# Antibody loops against a Pseudomonas DUF2513 protein

The target was a DUF2513 domain-containing protein from Pseudomonas.

Target sequence: MKRNTEFAVSLLLLLEQVEDAEGLARHQLKELVGQSKHASSLASEELWDALDYHLRLLESAGFVTITPSPEGMAHDDVELTWDGHDYLDVNRPSESFNLNVKWPS

Starting antibody Fv, with heavy (HC) and light (LC) chains each numbered sequentially: VH: QVQLQESGPGLVKPSETLSLTCTVSGFSNIYLYFSWIRQPPGKGLEWIGYISPFFEDVFHSPLKSRVTISVDTSKNQFSLKLSSVTAADTAVYYCAKPGLFLPRKKLFLWPFLYWGQGTLVTVSS VL: DIQMTQSPSSLSASVGDRVTITCRASENIDKYLAWYQQKQGKAPKLLLYATSNLADGVPSRFSGSGSGTDYTLTISSLQPEDFATYFCQHSSFSSNTFGQGTKLEIK

In silico complex, binder last:
């Protein structure tokens, strides 16, 4: 699977929106992404695979932390790191409406 | 801090188009969605609709045929156009942005956390 | 669409009183409910989200409860600055519905 940079940025932007917690659980990310414009051209399994892949990439880049949950992987917490905030501060799309997530056919 | 400011004409003639702009400043992160809400004098709040870079755009069903919400990305501005206005469209108009809240990791809640000060639009001959 | 009905429509109370405002949904909203305070001439301000969680900076005299279709905002000891109109709100991905409001007047 290839990295989709626009999708990765969309996940970081979504994590930045959380008001009363430090991040989102995997199942919460899955639900929000499933309701998004980003889901329109992918089957559900493909979308979930893309989500898991990009979360691994974002973690490997140091932009998020994924904290395992004793309740299972769906409850792992995904939190934006200091480096993740710095990345958004420098690389934020000039407008969020200009972020165009497309999937190869 | 996100700051929202409505602007536009305070008076609109019946049958014409009401046109308002909301300027967003501070933290330029309007990712979830952006909404217009109105309040007729002495009455309750009525949600008009939203546009979103993340979700599909949604409009309040009774108003949907008359409403356009658009964005000027170069100016961080959102606009409302409401066509064919009548006296019933006289109201204070607000722009608002939600927060994403996760109390006890159970719920997604979209309360309107950030509001503009509002602008009165009167529909009168 | 879900309908939100508040009661009472208006209410007079004295400083120090305990005040209760109710909000009823036309169907189960599973605690997806927020409360707002609106002072005359101002925009609404978020008080509570997800039924019972205080928004940042909101005094602890405000509390919320409820489940299913029935929800309550309580002010435990009314202060002069609490004179305002109060709205409940339910939201979903496809709609946002406010109650008609409760005007709180100080005697």
């Amino acid at each position: 699977m290839k990295r989709n940079t626009e999708f990765a940025v969309s996940l970081l932007l979504l994590l930045e929106q959380v008001e009363d917690a430090e991040g989102l659980a995997r199942h919460q990310l899955k639900e929000l992404v499933g309701q998004s414009k980003h889901a329109s051209s992918l089957a559900s399994e493909e979308l979930w695979d893309a989500l898991d892949y990009h979360l691994r990439l974002l973690e490997s880049a140091g932009f998020v932390t994924i904290t395992p949950s004793p309740e299972g992987m769906a409850h792992d917490d995904v939190e934006l790191t200091w480096d993740g905030h710095d990345y958004l501060d420098v690389n934020r799309p000039s407008e969020s409406f200009n972020l165009n997530v497309k999937w190869p056919s | 801090q996100v700051q929202l400011q409505e602007s536009g004409p305070g008076l609109v003639k019946p049958s014409e188009t009401l046109s308002l702009t909301c300027t967003v400043s501070g933290f330029s992160n309007i990712y979830l969605y952006f909404s217009w809400i109105r309040q007729p004098p002495g009455k309750g709040l009525e949600w008009i609709g939203y546009i979103s870079p993340f979700f599909e755009d949604v409009f309040h069903s009774p108003l949907k045929s008359r409403v356009t919400i658009s964005v000027d990305t170069s100016k961080n501005q959102f606009s409302l156009k409401l066509s064919s206005v009548t006296a019933a469209d006289t109201a204070v108009y607000y722009c608002a942005k939600p927060g994403l809240f996760l109390p006890r990791k159970k719920l997604f809640l979209w309360p309107f956390l950030y509001w503009g000060q509002g602008t009165l639009v009167t529909v009168s001959s | 669409d879900i309908q939100m009905t508040q009661s009472p429509s208006s209410l007079s109370a004295s400083v120090g009183d305990r005040v209760t405002i109710t909000c009823r949904a036309s169907e189960n909203i599973d605690k997806y409910l927020a409360w707002y305070q609106q002072k005359q001439g101002k925009a609404p301000k978020l008080l509570l989200y997800a039924t019972s969680n205080l928004a940042d900076g909101v005094p602890s005299r405000f509390s919320g409860s409820g489940s299913g279709t029935d929800y309550t905002l309580t002010i435990s000891s009314l202060q002069p600055e609490d004179f305002a109109t109060y709205f409940c709100q339910h939201s979903s991905f496809s709609s946002n519905t406010f109650g008609q409001g409760t005007k709180l007047e100080i005697k």

Every structure and outcome here was computed from models of the interface, and none was measured.

## The aromatic residues of the heavy chain

The first mutant changed HC tyrosine 31 to phenylalanine, serine 52 to phenylalanine and phenylalanine 108 to histidine. It was expected to be a far weaker binder than the starting design, our incumbent. HC Tyr31 had rested against the target's Leu13, Leu14 and Gln17, HC Ser52 had made a backbone hydrogen bond with target Lys37, and HC Phe108 had met target Leu32. The mutant could not be placed reliably, leaving the cause unclear.

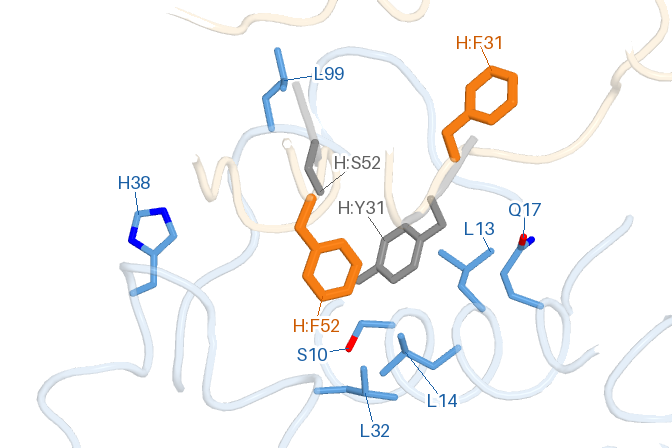
HC tyrosine 31 and serine 52, each changed to phenylalanine (old side chains gray, new orange), near target Leu13, Leu14 and Gln17 (blue). In every panel, a dashed line is a polar contact in that particular model; a bond that most other predictions lack is treated as absent in the text.

Changing HC tyrosine 31 to isoleucine, phenylalanine 54 to threonine and leucine 113 to asparagine was predicted to be very harmful. HC Phe54 had lain against the target's Leu14, Leu32, Val33 and Ser36, its backbone bonded to that of Lys37. No dependable complex emerged, perhaps because small, polar threonine could not cover that largely nonpolar patch.

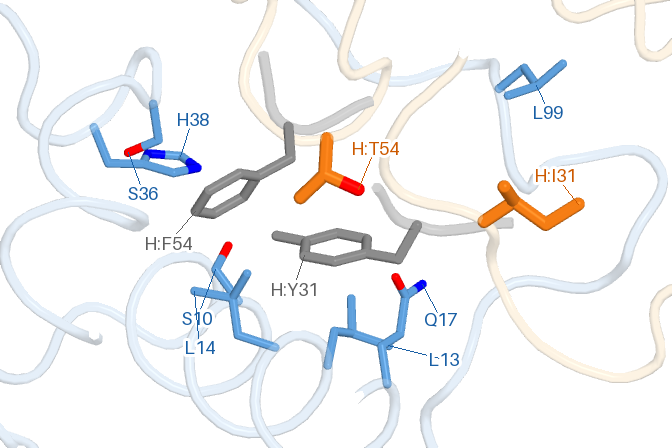
HC phenylalanine 54 to threonine and tyrosine 31 to isoleucine, with target Leu13, Leu14 and Ser36.

## HC CDR3 and its neighbouring loops

A weaker binder was expected from HC asparagine 29 to serine, glycine 99 to serine and phenylalanine 108 to isoleucine. HC Ile108 kept target Leu32 and added Gln28 and Glu31, while HC Ser99 reached target Glu19. However, the shorter HC Ser29 lost the hydrogen bond to target Gln17, and HC Phe78 left target Phe97. Those losses may have outweighed the gains.

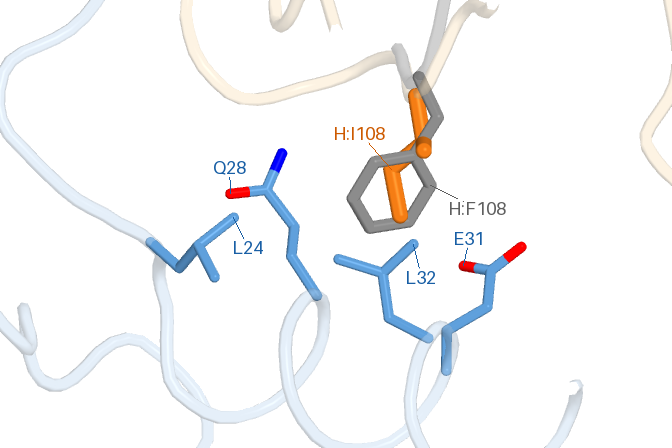
HC phenylalanine 108 to isoleucine, with target Gln28, Glu31 and Leu32.

Pairing HC glutamate 56 to phenylalanine with glycine 99 to serine was predicted to do great harm. HC Glu56 had sat against target Lys37, and the mutant's position on the target was uncertain. HC Ser99 had just been accommodated in a modelled complex, but this pair could not separate the two effects.

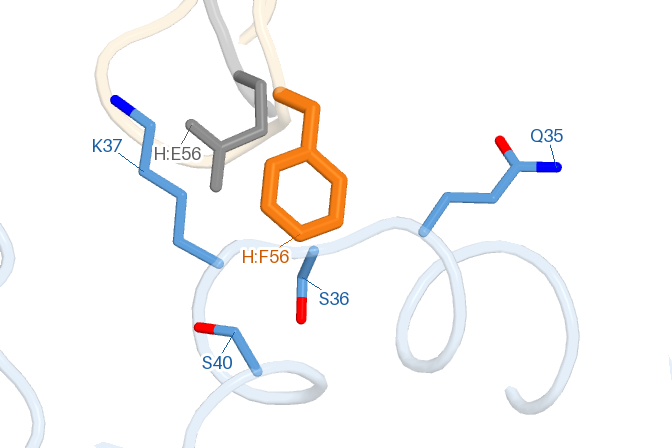
HC glutamate 56 to phenylalanine, with target Gln35, Ser36, Lys37 and Ser40.

With HC glycine 99 to alanine, HC leucine 100 to phenylalanine and LC phenylalanine 93 to tyrosine, a much weaker binder was expected. HC Leu100 had grazed target Glu19, and LC Phe93 had met target Gln35. No trustworthy arrangement was found. Glycine permits unusual backbone angles, so replacing it might have strained the loop.

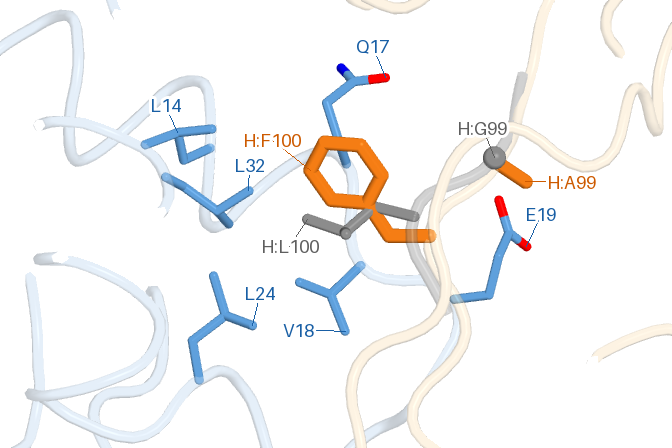
HC leucine 100 to phenylalanine and glycine 99 to alanine, with target Gln17, Val18 and Glu19.

## Around the target's Gln17, Gln35 and Phe97

The next mutant, HC asparagine 29 to leucine, HC tyrosine 31 to phenylalanine and LC tyrosine 49 to serine, was expected to bind more weakly. Leucine's side chain cannot form hydrogen bonds, and HC Leu29 lost target Gln17. HC Phe31 kept target Leu14 and Gln17 but not Leu13, and HC Phe78 again left target Phe97. LC position 49 made no lasting contact in either form.

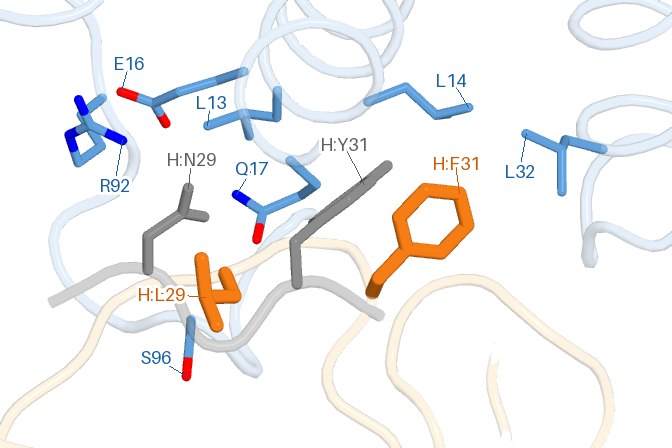
HC tyrosine 31 to phenylalanine and asparagine 29 to leucine, with target Leu13, Leu14 and Gln17.

Substituting HC isoleucine 51 to threonine, phenylalanine 55 to leucine and lysine 105 to arginine was predicted to be harmful. HC Leu55 retained target Leu32 and Gln35 and added Ser36, while HC Arg105 stayed clear of the target. But HC Thr51 and Phe78 lost target Phe97, and HC Phe54 lost target Val33. Reduced nonpolar contact was a plausible cause.

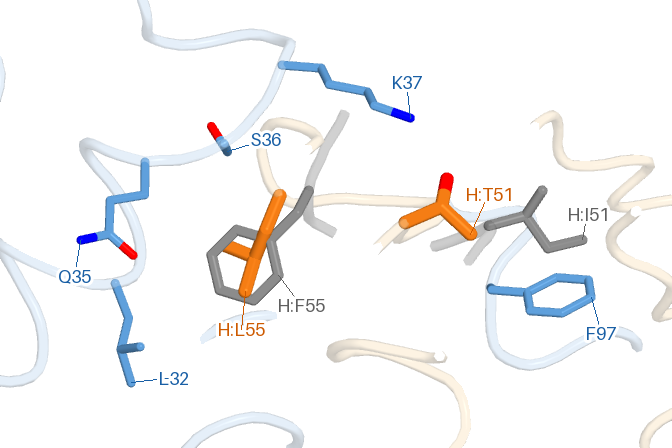
HC phenylalanine 55 to leucine and isoleucine 51 to threonine, with target Leu32, Gln35 and Phe97.

HC tyrosine 31 to asparagine, HC proline 103 to phenylalanine and LC tyrosine 49 to tryptophan together gave what was expected to be a far weaker binder. Of the three original residues, only HC Tyr31 had consistently touched the target. Asparagine may have suited target Leu13 and Leu14 poorly, but the complex was too uncertain to tell.

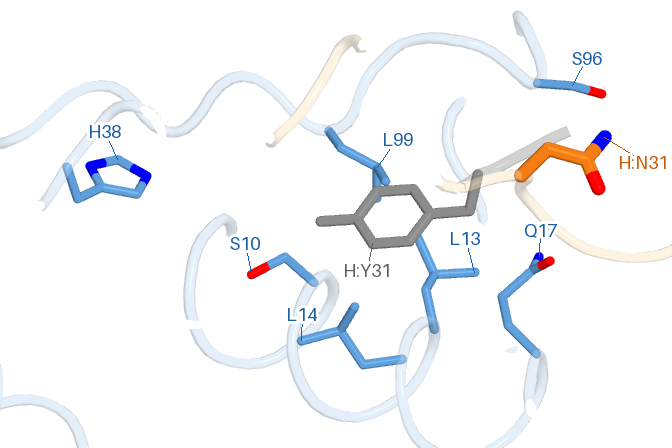
HC tyrosine 31 to asparagine, with target Leu13, Leu14 and Gln17.

For HC lysine 106 to threonine with LC phenylalanine 93 to tryptophan, the prediction was a harmful change. The larger LC Trp93 kept target Gln35 and added Leu32, and HC Thr106 brushed target His27 and Gln28. The contacts did not explain this result.

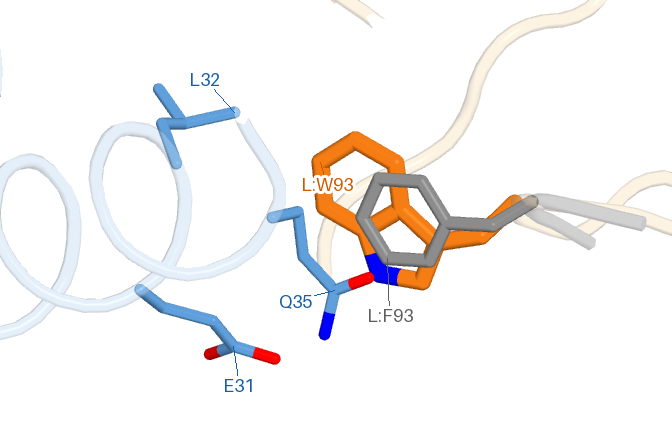
LC phenylalanine 93 to tryptophan, with target Glu31, Leu32 and Gln35.

## HC CDR2 and the target's helices

Changing HC glutamate 56 to phenylalanine, leucine 107 to tyrosine and phenylalanine 108 to isoleucine was predicted to be helpful, and this mutant became the incumbent. Where glutamate had met only target Lys37, the broad HC Phe56 ring also covered Gln35, Ser36 and Ser40. HC Tyr107 gained a backbone hydrogen bond with target Gln28, and HC Ile108 again spanned target Gln28, Glu31 and Leu32.

HC Phe34 gained target Phe97 as HC Ile51 lost it, and HC Phe54 left target Val33. Both HC Phe56 and Ile108 had appeared in losing mutants, so the accompanying substitutions evidently mattered.

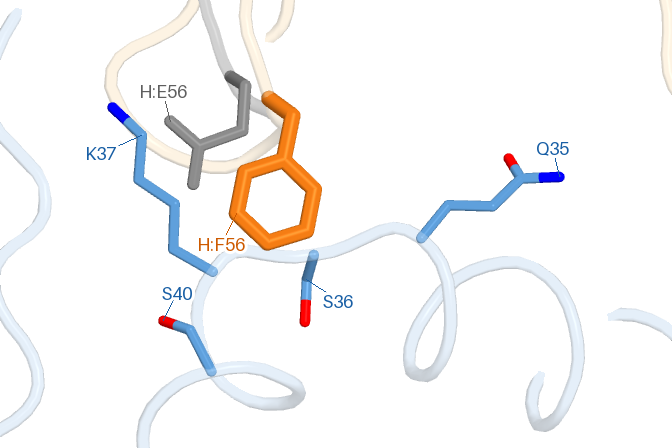
HC glutamate 56 to phenylalanine, with target Gln35, Ser36, Lys37 and Ser40.

Against this incumbent, HC tyrosine 31 to threonine, phenylalanine 34 to arginine and phenylalanine 54 to tyrosine was expected to make a weaker binder. HC Thr31 lost target Leu13 and a hydrogen bond to Gln17, and HC Arg34 lost target Phe97. HC Tyr54 kept its backbone bond with target Lys37 but shifted from Leu14 and Ser36 toward Glu6 and Pro93. HC Phe55 left target Leu32 and Gln35. A new salt bridge from HC Asp57 to target Lys37 apparently could not compensate.

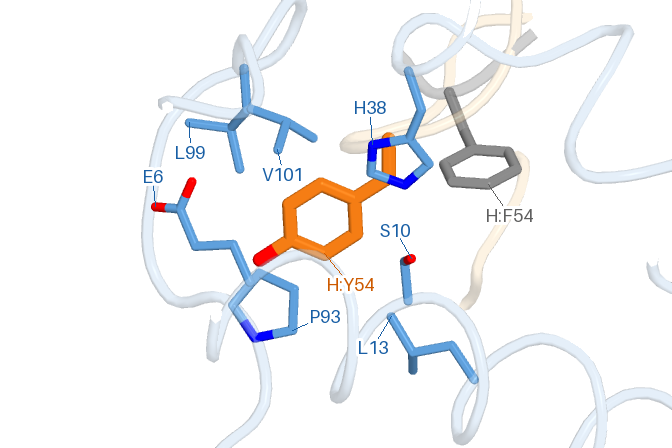
HC phenylalanine 54 to tyrosine, with target Glu6, Ser10, His38 and Pro93.

A stronger binder was expected from HC tyrosine 31 to valine and leucine 102 to serine, and both were carried forward. HC Ser102 gave up leucine's contacts with target Val18 and Leu24, kept the backbone bond with Asp20 and added a hydrogen bond to Gln28. HC Lys105 gained a salt bridge with target Glu79. HC Val31 lost target Leu13 and Gln17 and only skimmed Ser96, so the benefit more likely came from CDR3's new polar contacts.

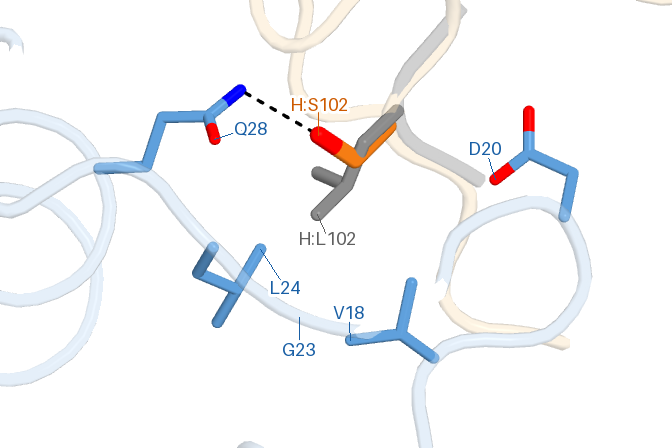
HC leucine 102 to serine, with target Val18, Asp20, Leu24 and Gln28.

## The loops flanking the target's Leu14 and Leu32

The mutant with HC phenylalanine 27 to glutamine, leucine 32 to proline and lysine 97 to serine was expected to bind more weakly than the incumbent. HC Pro32 lost target Leu14 and scarcely reached Gln17. Faint contacts from HC Phe27 to target Ser96 and HC Lys97 to target Gln17 vanished, although HC Tyr114 gained a hydrogen bond to target Glu19. Proline's rigid backbone may have distorted CDR1.

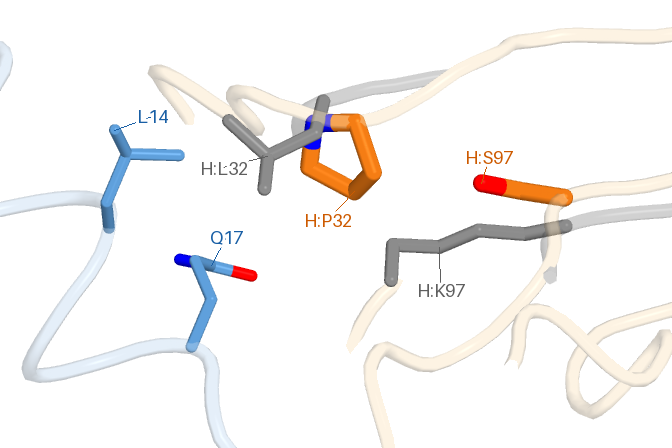
HC leucine 32 to proline and lysine 97 to serine, with target Leu14 and Gln17.

HC phenylalanine 55 to methionine with serine 102 to alanine was predicted to be harmful. The HC Phe55 ring had covered target Leu14, Leu32, Gln35 and Ser36, whereas flexible methionine held only Gln35. HC Ala102 kept the backbone bond with target Asp20 but, lacking a hydroxyl, lost the bond to Gln28. Either loss could have contributed.

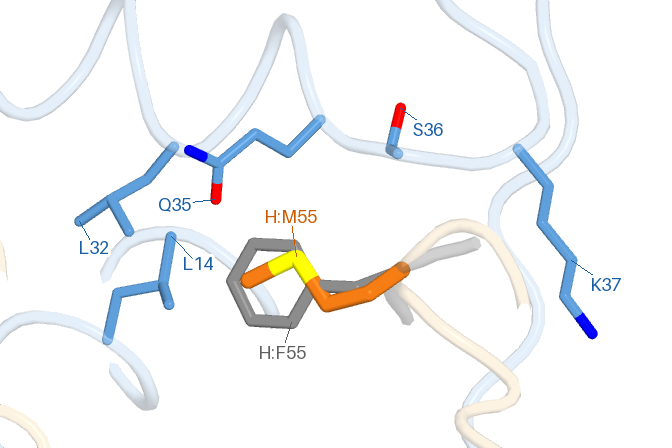
HC phenylalanine 55 to methionine, with target Leu14, Leu32, Gln35 and Ser36.

Combining HC isoleucine 30 to tyrosine, HC leucine 32 to aspartate and LC phenylalanine 93 to tryptophan was predicted to help, giving a new incumbent. HC Tyr30 kept isoleucine's contacts with target Leu13 and Leu99, added Pro93, and hydrogen-bonded to Ser10 and the backbone of Glu6. The backbone bond with target Gln17 passed from HC position 30 to HC Val31.

LC Trp93 extended from target Gln35 to Leu32 and hydrogen-bonded to Glu31, as its ring nitrogen allows. HC Asp32 lost target Leu14, as did HC Phe55, so the aspartate may simply have been tolerated.

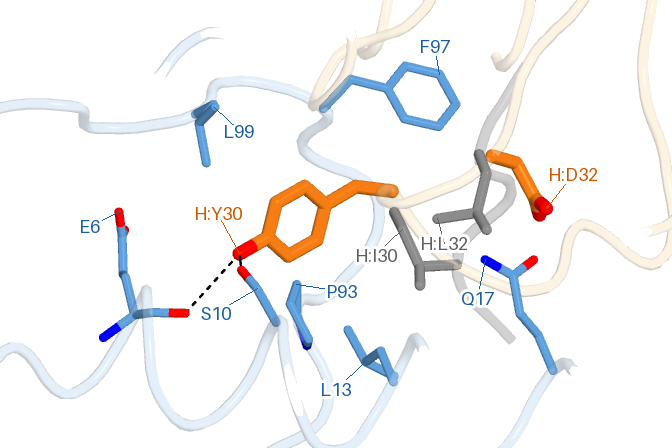
HC isoleucine 30 to tyrosine and leucine 32 to aspartate, with the old binder laid onto the new pose, beside target Glu6, Ser10, Leu13 and Pro93.

Changing HC phenylalanine 55 to valine and serine 102 to asparagine was expected to give a much weaker binder. HC Phe55 had covered target Leu32 and Gln35, and HC Ser102 had bonded with target Asp20 and Gln28. The mutant had no reliable placement. Valine may have been too short, or asparagine too bulky.

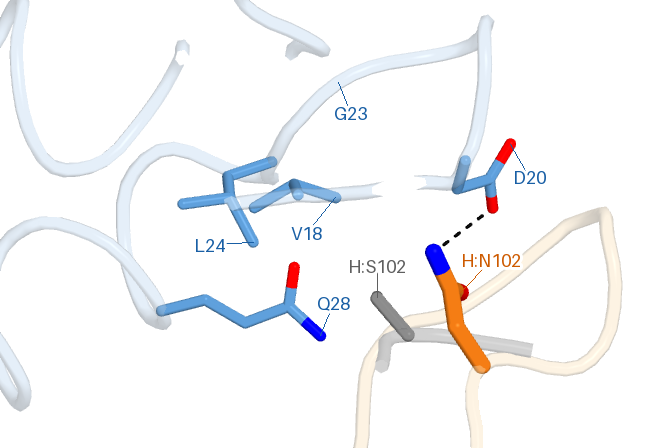
HC serine 102 to asparagine, with target Asp20, Leu24 and Gln28.

## What the target wants from a binder

The best design carried HC Tyr30, Val31, Asp32, Phe56, Ser102, Tyr107 and Ile108, with LC Trp93. It was expected to be a far stronger binder than the start, and its interface was modelled with confidence.

Final sequence: VH: QVQLQESGPGLVKPSETLSLTCTVSGFSNYVDYFSWIRQPPGKGLEWIGYISPFFFDVFHSPLKSRVTISVDTSKNQFSLKLSSVTAADTAVYYCAKPGLFSPRKKYILWPFLYWGQGTLVTVSS VL: DIQMTQSPSSLSASVGDRVTITCRASENIDKYLAWYQQKQGKAPKLLLYATSNLADGVPSRFSGSGSGTDYTLTISSLQPEDFATYFCQHSSWSSNTFGQGTKLEIK

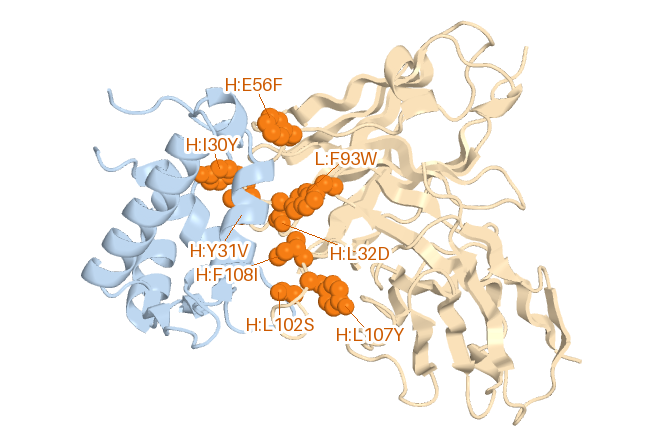
The whole final complex, with the target pale blue, the binder pale orange and side chains that differ from the start as orange spheres.

The predictions favored phenylalanines at HC 54, 55 and 56, covering the target's Leu14, Leu32 and Gln35 to Ser40, with backbone bonds to Gln35 and Lys37. They also favored aromatic side chains able to hydrogen-bond: tyrosine at HC 30 toward target Glu6 and Ser10, and tryptophan at LC 93 toward target Glu31.

In HC CDR3, the preferred model had a small hydroxyl at 102 for target Gln28, a lysine at 105 for target Asp77 and Glu79, and nonpolar residues at 100, 108 and 110 against target Leu32. HC Tyr107 added a backbone bond with target Gln28, while HC Pro53, Val71 and Thr73 covered target Phe97.

The predictions argued against replacing HC Phe54, Phe55, Gly99 or Ser102, and against giving up contact with target Phe97. Since substitutions always came in groups, these preferences applied most firmly to the combinations tried.